The target is the endoribonuclease YbeY from Cystobacterineae, possibly one domain of the full protein, and the binder is a minibinder of 85 residues.

Target sequence: MSSRRSSRSPPAGALTVLCSSKSAHATRLTQLAQSFAHTLKLGPSELSLSLVRDPAIRVLKREYFGIDAATDVLSFPAGDFPGPGPAPLGDIVISLDTAKRAAKDFGSTLEHELALYLAHGLLHLLGHDHQTKADARRMERLERQLLGHAGMLSRSDEL

Starting binder sequence: MPFYLVFDDDDDGIVYGVLYRQLAYEFLRRAYRKYSEEEVAEILEELEKLTEEIYEIKKKKGEMEKGYKALRALFDIFKEELEKR

Computed backbone of the complex, before any changes:
């Protein structure tokens, strides 16, 4: 790639997001992912982000995890990639249907639920989990940091 | 970027794309251990062509579940060819 970069460009975020959905939320979620990546001090990386409905995420969960059920978010890590260029993180797939129901059920906004699912999915791509109590607390702290930096914190009993 | 192959932005295209990328990452990690970047690029070009052909045929026929299985089988074949060399 021939560089056309200008020395006058503002600093670009380290994360490039490929969003393959037509959803109206794609631009906002791309900006949030880049904010989260900045907070986590990620180097040059790439993320594939998709918003789908319950039937599609159910297919993915069945095909990859052997569980025939819809869910809120799935993460598909790329793993160690030895090729050239920015490191691919993998895929995050979010169910818009599940986010809408959660917003209604919890009295929060759709924007808040999508941000939470995105933060959760990104941390999973980066190798965090919540299998132990200590891991769960660390992941919860990181999620609160990500949402807080992006101006998305809610009442203390939600995260 | 070898993973910039894009499908339709409906649910079928998104599911197929996620499956493709996961299979491609696994395959390419193995391929880069054995081959130069130039050689891997040639193999990837053929995989991408066949991946697109499977998608177009199965999407047109309304057979995307068969498309997912065919994609997995395609990558299994290429992984076996890697191991023979």
């Amino acid at each position: 790639m021939s560089s056309r970069r200008s020395s006058r460009s503002p600093p670009a975020g380290a994360l490039t997001v490929l969003c393959s959905s037509k959803s109206a939320h794609a631009t906002r979620l791309t900006q949030l992912a880049q904010s989260f990546a900045h907070t986590l001090k990620l180097g040059p990386s790439e993320l594939s982000l998709s918003l789908v409905r319950d039937p599609a995420i159910r297919v993915l969960k069945r095909e990859y995890f052997g569980i025939d059920a819809a869910t809120d978010v799935l993460s598909f890590p790329a793993g160690d990639f030895p090729g050239p260029g920015p490191a691919p993180l993998g895929d995050i797939v979010i169910s818009l249907d599940t986010a809408k129901r959660a917003a209604k059920d919890f009295g929060s906004t759709l924007e808040h639920e999508l941000a939470l699912y995105l933060a959760h999915g990104l941390l999973h791509l980066l190798g965090h989990d919540h299998q132990t109590k200590a891991d769960a607390r660390r992941m919860e702290r990181l999620e609160r940091q990500l949402l807080g930096h992006a101006g998305m914190l809610s009442r203390s009993d939600e995260l | 970027m070898p993973f910039y192959l894009v499908f339709d932005d409906d649910d079928d295209g998104i599911v197929y794309g996620v499956l493709y990328r996961q299979l491609a990452y696994e395959f390419l990690r193995r391929a880069y251990r054995k081959y130069s970047e130039e050689e891997v690029a040639e193999i990837l070009e053929e995989l991408e062509k066949l991946t697109e052909e499977i998608y177009e045929i199965k999407k047109k026929k309304g057979e995307m579940e068969k498309g997912y299985k065919a994609l997995r089988a395609l990558f299994d074949i290429f992984k076996e060819e890697l191991e023979k060399r």

Every structure, contact and binding outcome described here was computed, and none was measured.

The first design carried two replacements in the binder, Y to I at position 25 and E to W at position 37. What the pair did to binding, by prediction, was weaken it severely. Y25 sat on the binder's first helix, against A78 and P88 of the target, while E37, on the second helix, lay against P84. The model could not place the variant reliably, so its new contacts can't be read. Isoleucine lacks the aromatic ring that Y25 laid on a proline-containing surface, which may have mattered, but the two changes were not separated. The starting binder remained the template.

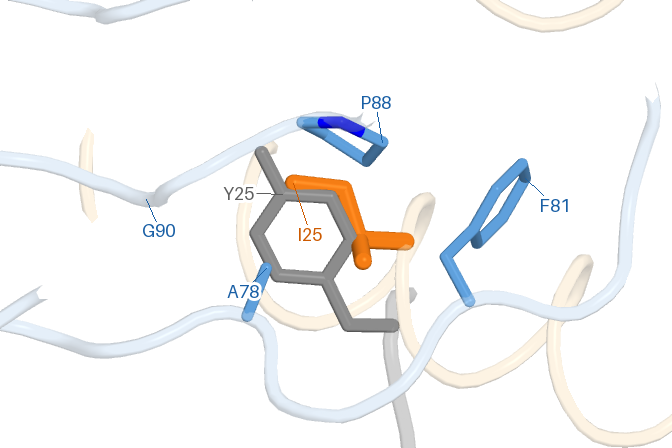
Close-up of Y to I at position 25, with the old side chain gray, the new one orange, and target residues A78, F81, P88 and G90 blue. Here and below, any dashes link polar atoms that lie close in one sampled model; some don't hold up in repeat predictions, and the text doesn't count them.

Next came D to E at position 11 and Y to D at position 68. By the model's reckoning, this variant was a far weaker binder than the template. On the first helix, D11 had touched A56 of the target; E11 reached further, to V52, R53 and A56, and hydrogen-bonded to the backbone of R53. On the third helix, Y68 had rested on V59, and D68 held nothing steadily. The binder also shifted, losing the salt bridges from its E65 to R62 and from its R72 to E63. A small charged group is a poor partner for a valine, a likely part of the problem, though the shared result doesn't prove it. Neither change was kept.

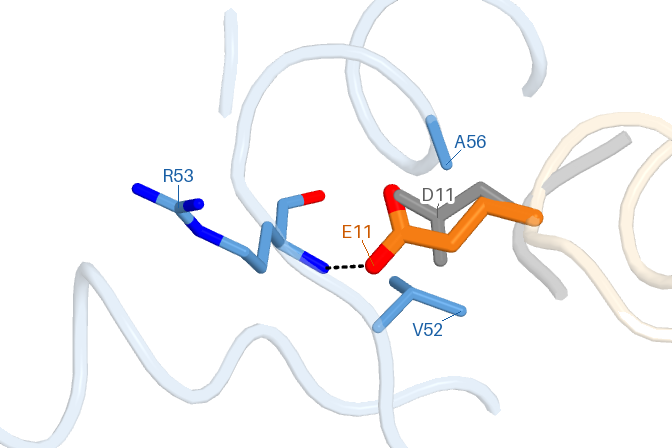
Close-up of D to E at position 11, with target residues V52, R53 and A56.

Position 68 was then changed alone, from Y to F. Benchmarked against the template, the variant ranked about equally for predicted binding. F68 kept the contact with V59 that Y68 had made from the third helix. The two side chains differ only by a hydroxyl, and the contacts show no bond that depended on it, so the ring probably does most of the work here. With nothing gained, the template kept its tyrosine.

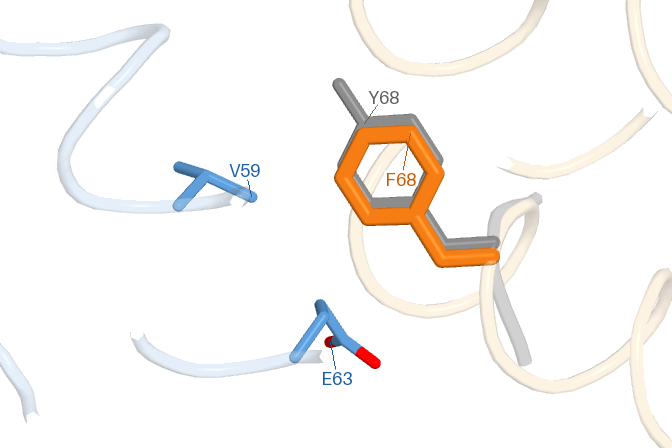
Close-up of Y to F at position 68, with target residues V59 and E63.

The following design replaced I with Q at position 14. Against the template, it won on predicted affinity. I14, on the first helix, had touched only V52 of the target. Q14 still lay against V52, and added hydrogen bonds to S20, S21 and S50. Nearby, the backbone of the binder's D9 bonded to the backbone of K22, and D11 gained a hydrogen bond to the backbone of R53. The likely reason is polarity: glutamine can answer a cluster of serines that isoleucine can only touch. Q14 was carried forward into a new template.

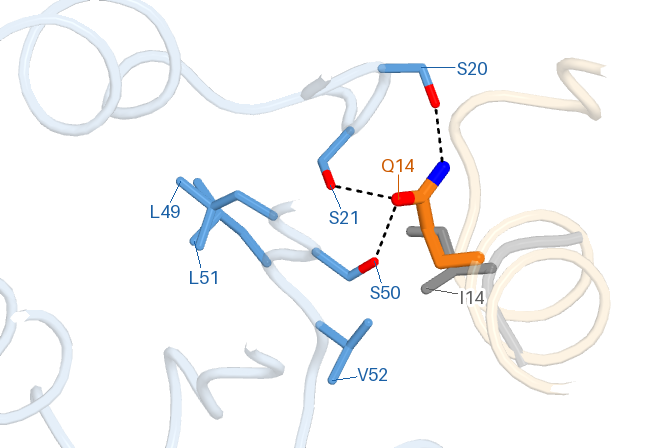
Close-up of I to Q at position 14, with target residues S20, S21, L49, S50, L51 and V52.

On that template, E was replaced with Y at position 65. Carrying it, the complex with the target was predicted to be far less stable than the template's. E65, on the third helix, had formed a salt bridge with R62 of the target, despite sitting close to the like-charged E63. Y65 made no steady contact. Elsewhere, D9 exchanged its backbone bond with K22 for a salt bridge to the same residue, and Y4 lost a hydrogen bond to E46. Tyrosine carries no charge to pair with R62, which plausibly explains part of the loss. E65 stayed.

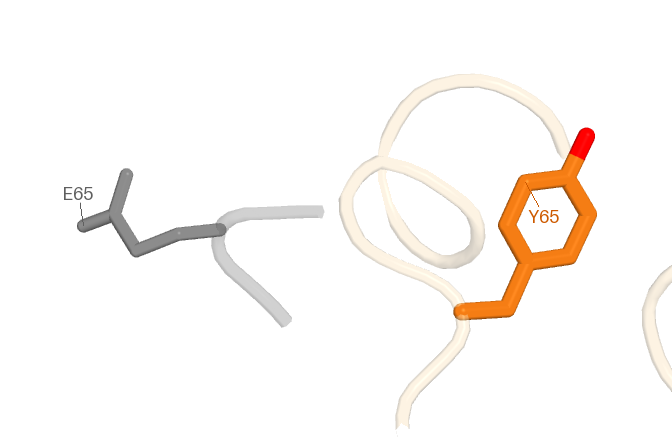
Close-up of Y at position 65 in place of E, with the old binder laid onto the new pose and no target residue close enough to be drawn.

Two replacements followed together, Q to M at position 22 and Y to L at position 35. Carrying both, the binder was expected to attach to the target more firmly. Q22, on the first helix, had lain against Y64 and F76 and hydrogen-bonded to the backbone of F76 and P77. M22 gave up those bonds but touched all three residues. Position 35, in a loop, had no steady target contact before or after. At the binder's start, F3 gained contacts with T16 and L18. A flexible, nonpolar methionine suits such a greasy patch, a plausible reason for the gain, although L35 can't be excluded as a contributor. Both changes entered the template.

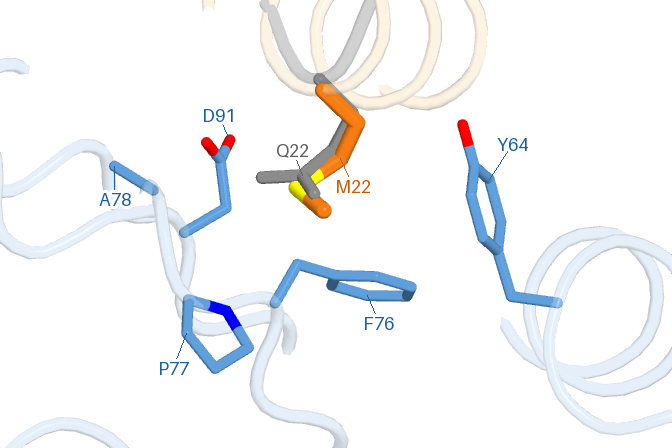
Close-up of Q to M at position 22, with target residues Y64, F76, P77, A78 and D91.

The next pair was R to N at position 21 and R to V at position 72. What it did to binding, by prediction, was weaken it greatly. R21, on the first helix, had hydrogen-bonded to S48 and formed a salt bridge with D91. N21 kept a hydrogen bond to D91 but lost S48 and the salt bridge. On the third helix, R72 had paired with E63 and bonded to its backbone, whereas V72 touched nothing steadily. Both replacements removed a positive charge facing an acidic target residue, a probable cause, but their shares can't be divided. The template kept both arginines.

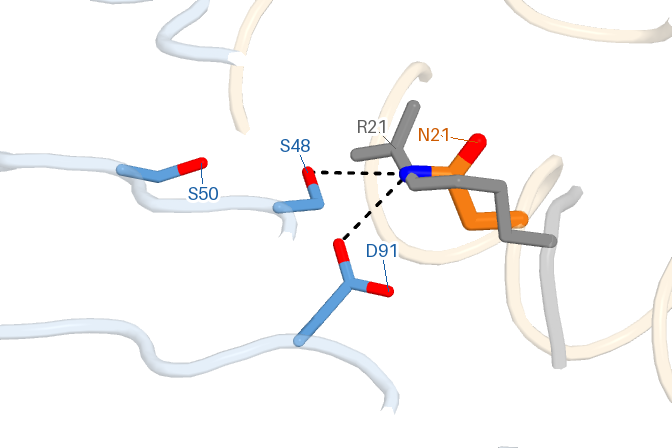
Close-up of R to N at position 21, with target residues S48, S50 and D91.

F to P at position 3 was then combined with Q to I at position 14, returning the latter to its original residue. By the model's reckoning, this was a far weaker binder than the template. F3, in the opening loop, had covered T16, L18, E46 and L47; P3 held none of them steadily. I14 touched S20 and V52 but lost the hydrogen bonds to the serines, and D9 lost its contacts with K22. Proline is smaller and has no aromatic ring to cover that surface, which fits the loss at position 3. The result can't be assigned to either change alone, and both were dropped.

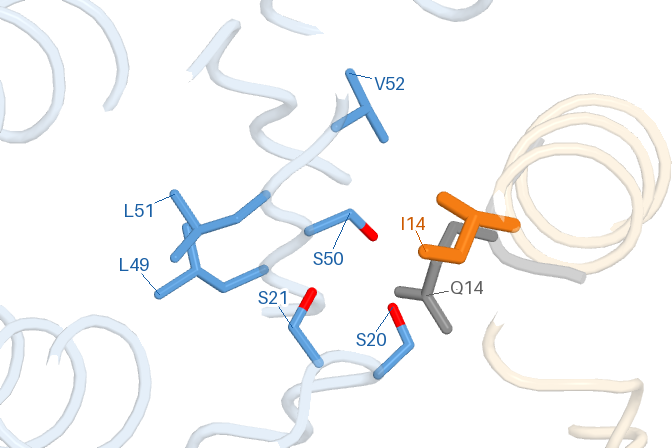
Close-up of Q to I at position 14, with target residues S20, S21, L49, S50, L51 and V52.

A single replacement, R to Q at position 29, came next. Benchmarked against the template, it ranked about equally for predicted binding. R29, on the first helix, had hydrogen-bonded to the backbone of A78 and lain against G79, D80 and P82. Q29 kept the bond to A78, added one to the backbone of D80, and lost touch with G79 and P82. Glutamine's polar end seems able to stand in for arginine here without the charge. The arginine was retained.

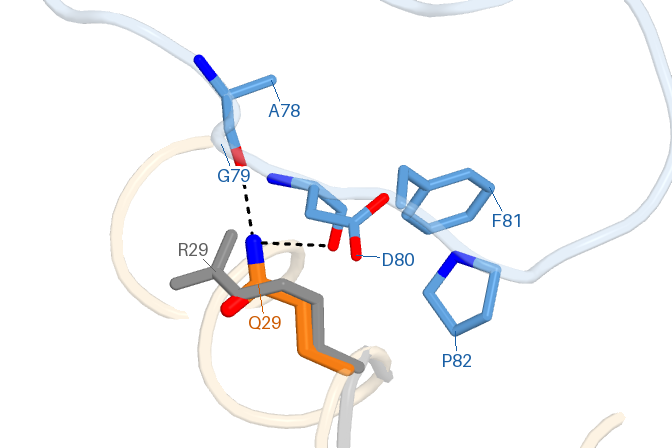
Close-up of R to Q at position 29, with target residues A78, G79, D80, F81 and P82.

The same position was tried with Y in place of R. Against the template, this design tied, or nearly so, on predicted affinity. Y29 lost the hydrogen bond to the backbone of A78 but still rested on D80 and P82. An aromatic ring can lie comfortably against a proline, which may have offset the missing bond. Again, R29 stayed.

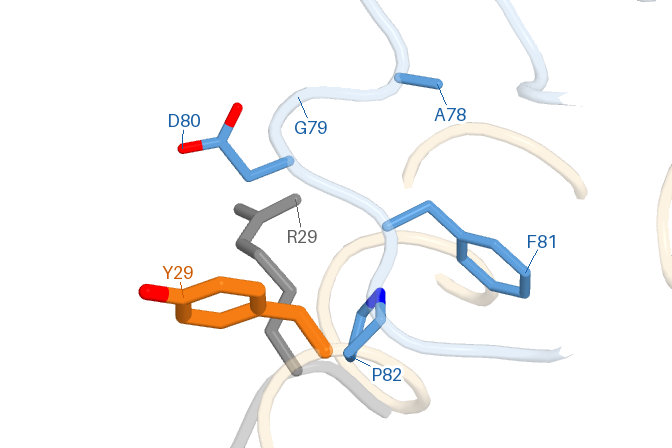
Close-up of R to Y at position 29, with target residues A78, G79, D80, F81 and P82.

V to I at position 18 was then paired with L to E at position 19, both on the first helix. Carrying them, the complex was predicted to be less stable than the template's, by a plain margin. V18 had touched L60, F76, D91 and V93; I18 kept all but L60. L19 had also lain against L60, while E19 met Y64 instead. Q14 lost its hydrogen bonds to S21 and S50 as well. Contact with the greasy L60 was therefore lost at both positions, and the charge on E19 is a reasonable suspect, but the pair leaves the blame shared. V18 and L19 were kept.

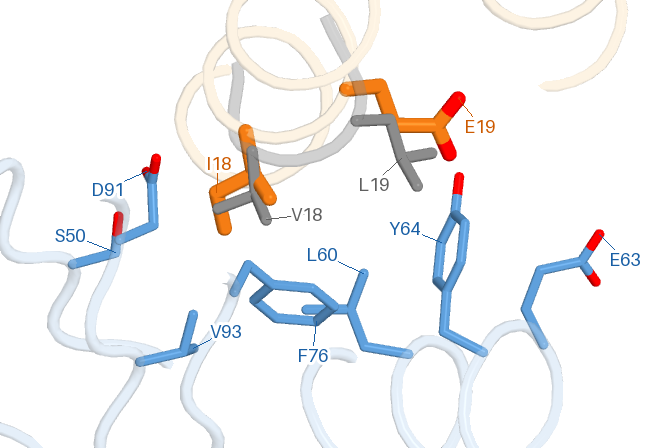
Close-up of V to I at position 18 and L to E at position 19, with target residues S50, L60, E63, Y64, F76, D91 and V93.

Position 22 was revisited with M to F, alongside L to I at position 23. Carrying both, the binder was expected to attach to the target with about equal firmness. F22 still covered Y64 and F76, losing only P77, and position 23 had no steady target contact in either form. Both side chains at position 22 are large and nonpolar, which may be why the exchange cost so little. The template was unchanged.

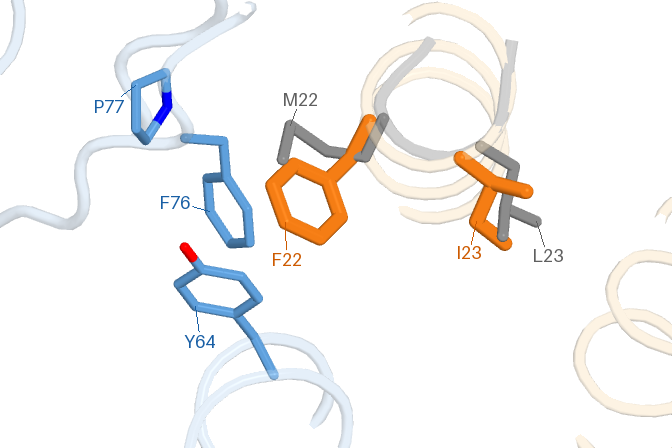
Close-up of M to F at position 22 and L to I at position 23, with target residues Y64, F76 and P77.

Two larger side chains were then introduced on the first helix, L for V at position 15 and Y for V at position 18. What they did to binding, by prediction, was weaken it drastically. V15 had touched A56 and L60, and V18 had touched L60, F76, D91 and V93. No trustworthy placement emerged for the variant, so the new contacts are unknown. Added bulk at a closely covered surface may have been the trouble, though which residue mattered more is unresolved. Both valines remained.

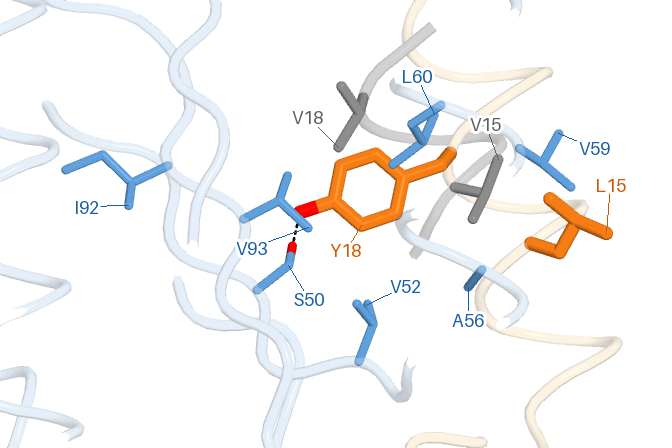
Close-up of V to Y at position 18 and V to L at position 15, with target residues S50, V52, A56, V59, L60, I92 and V93.

The next design joined D to L at position 9 with R to K at position 29. By the model's reckoning, it was a far weaker binder than the template. D9, in the loop before the first helix, had touched K22 and bonded to it backbone to backbone; L9 touched S20 and K22 but lost that bond. K29 kept its hydrogen bond to the backbone of A78 and lay against D80 and F81. F3 also lost T16 and L47. Leucine removes a negative charge beside a lysine, one possible reason, but the replacements were not tested apart. Neither was adopted.

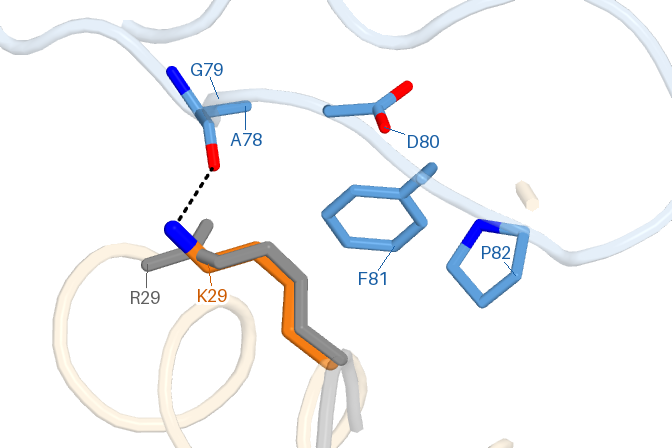
Close-up of R to K at position 29, with target residues A78, G79, D80, F81 and P82.

L to Y at position 19 followed, alone. Benchmarked against the template, it ranked about equally for predicted binding. L19 had touched only L60; Y19 kept that contact and added E63 and Y64. Meanwhile V18 lost D91 and V93, and R29 lost G79. The larger ring probably gained surface locally, while contacts thinned elsewhere. The leucine stayed.

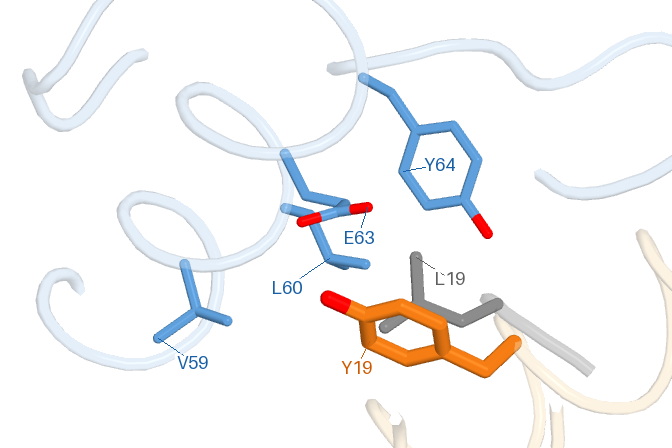
Close-up of L to Y at position 19, with target residues V59, L60, E63 and Y64.

Finally, R was replaced with A at position 21. Against the template, this variant lost heavily on predicted affinity. R21 had hydrogen-bonded to S48 and formed a salt bridge with D91. Alanine can do neither, a likely reason for the loss, though the model gave no reliable pose from which to read new contacts. R21 was kept.

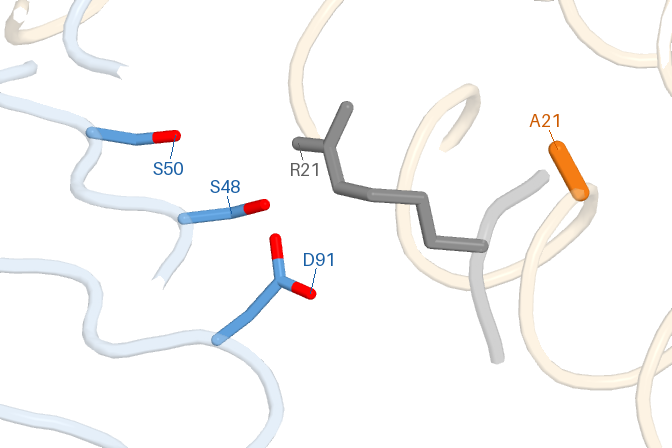
Close-up of R to A at position 21, with the variant laid onto the earlier design's pose and target residues S48, S50 and D91.

The best design overall was therefore the template carrying Q14, M22 and L35, predicted to bind far better than the starting binder.

Final binder sequence: MPFYLVFDDDDDGQVYGVLYRMLAYEFLRRAYRKLSEEEVAEILEELEKLTEEIYEIKKKKGEMEKGYKALRALFDIFKEELEKR

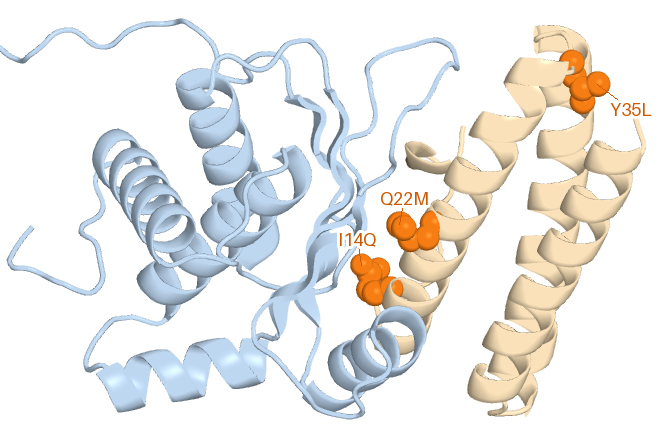
The whole final complex, with the target pale blue, the binder pale orange, and the side chains that differ from the start shown as orange spheres.

For this target, the predictions favor a first helix that carries most of the interface. Position 21 wants arginine, facing S48 and D91: alanine alone was very costly, and asparagine failed in company. Position 14 favors glutamine, which can bond to S20, S21 and S50. Position 22 suits a large nonpolar side chain over Y64 and F76; methionine and phenylalanine fared about alike, each tested with a second change. Position 19 accepts leucine or tyrosine near L60, but glutamate is suspect. Valine is the safer choice at 15 and 18, where larger residues appeared only in losing pairs. Position 29 is forgiving, since glutamine and tyrosine each roughly matched arginine.

Away from that helix, position 68 wants an aromatic ring on V59, and position 65 a glutamate to pair with R62. Keeping F3, D9, Y25 and R72 is prudent, though their replacements were tested only in combination. Above all, avoid giving up the charges that face D91 and R62, or putting an acidic side chain where the target offers a greasy surface.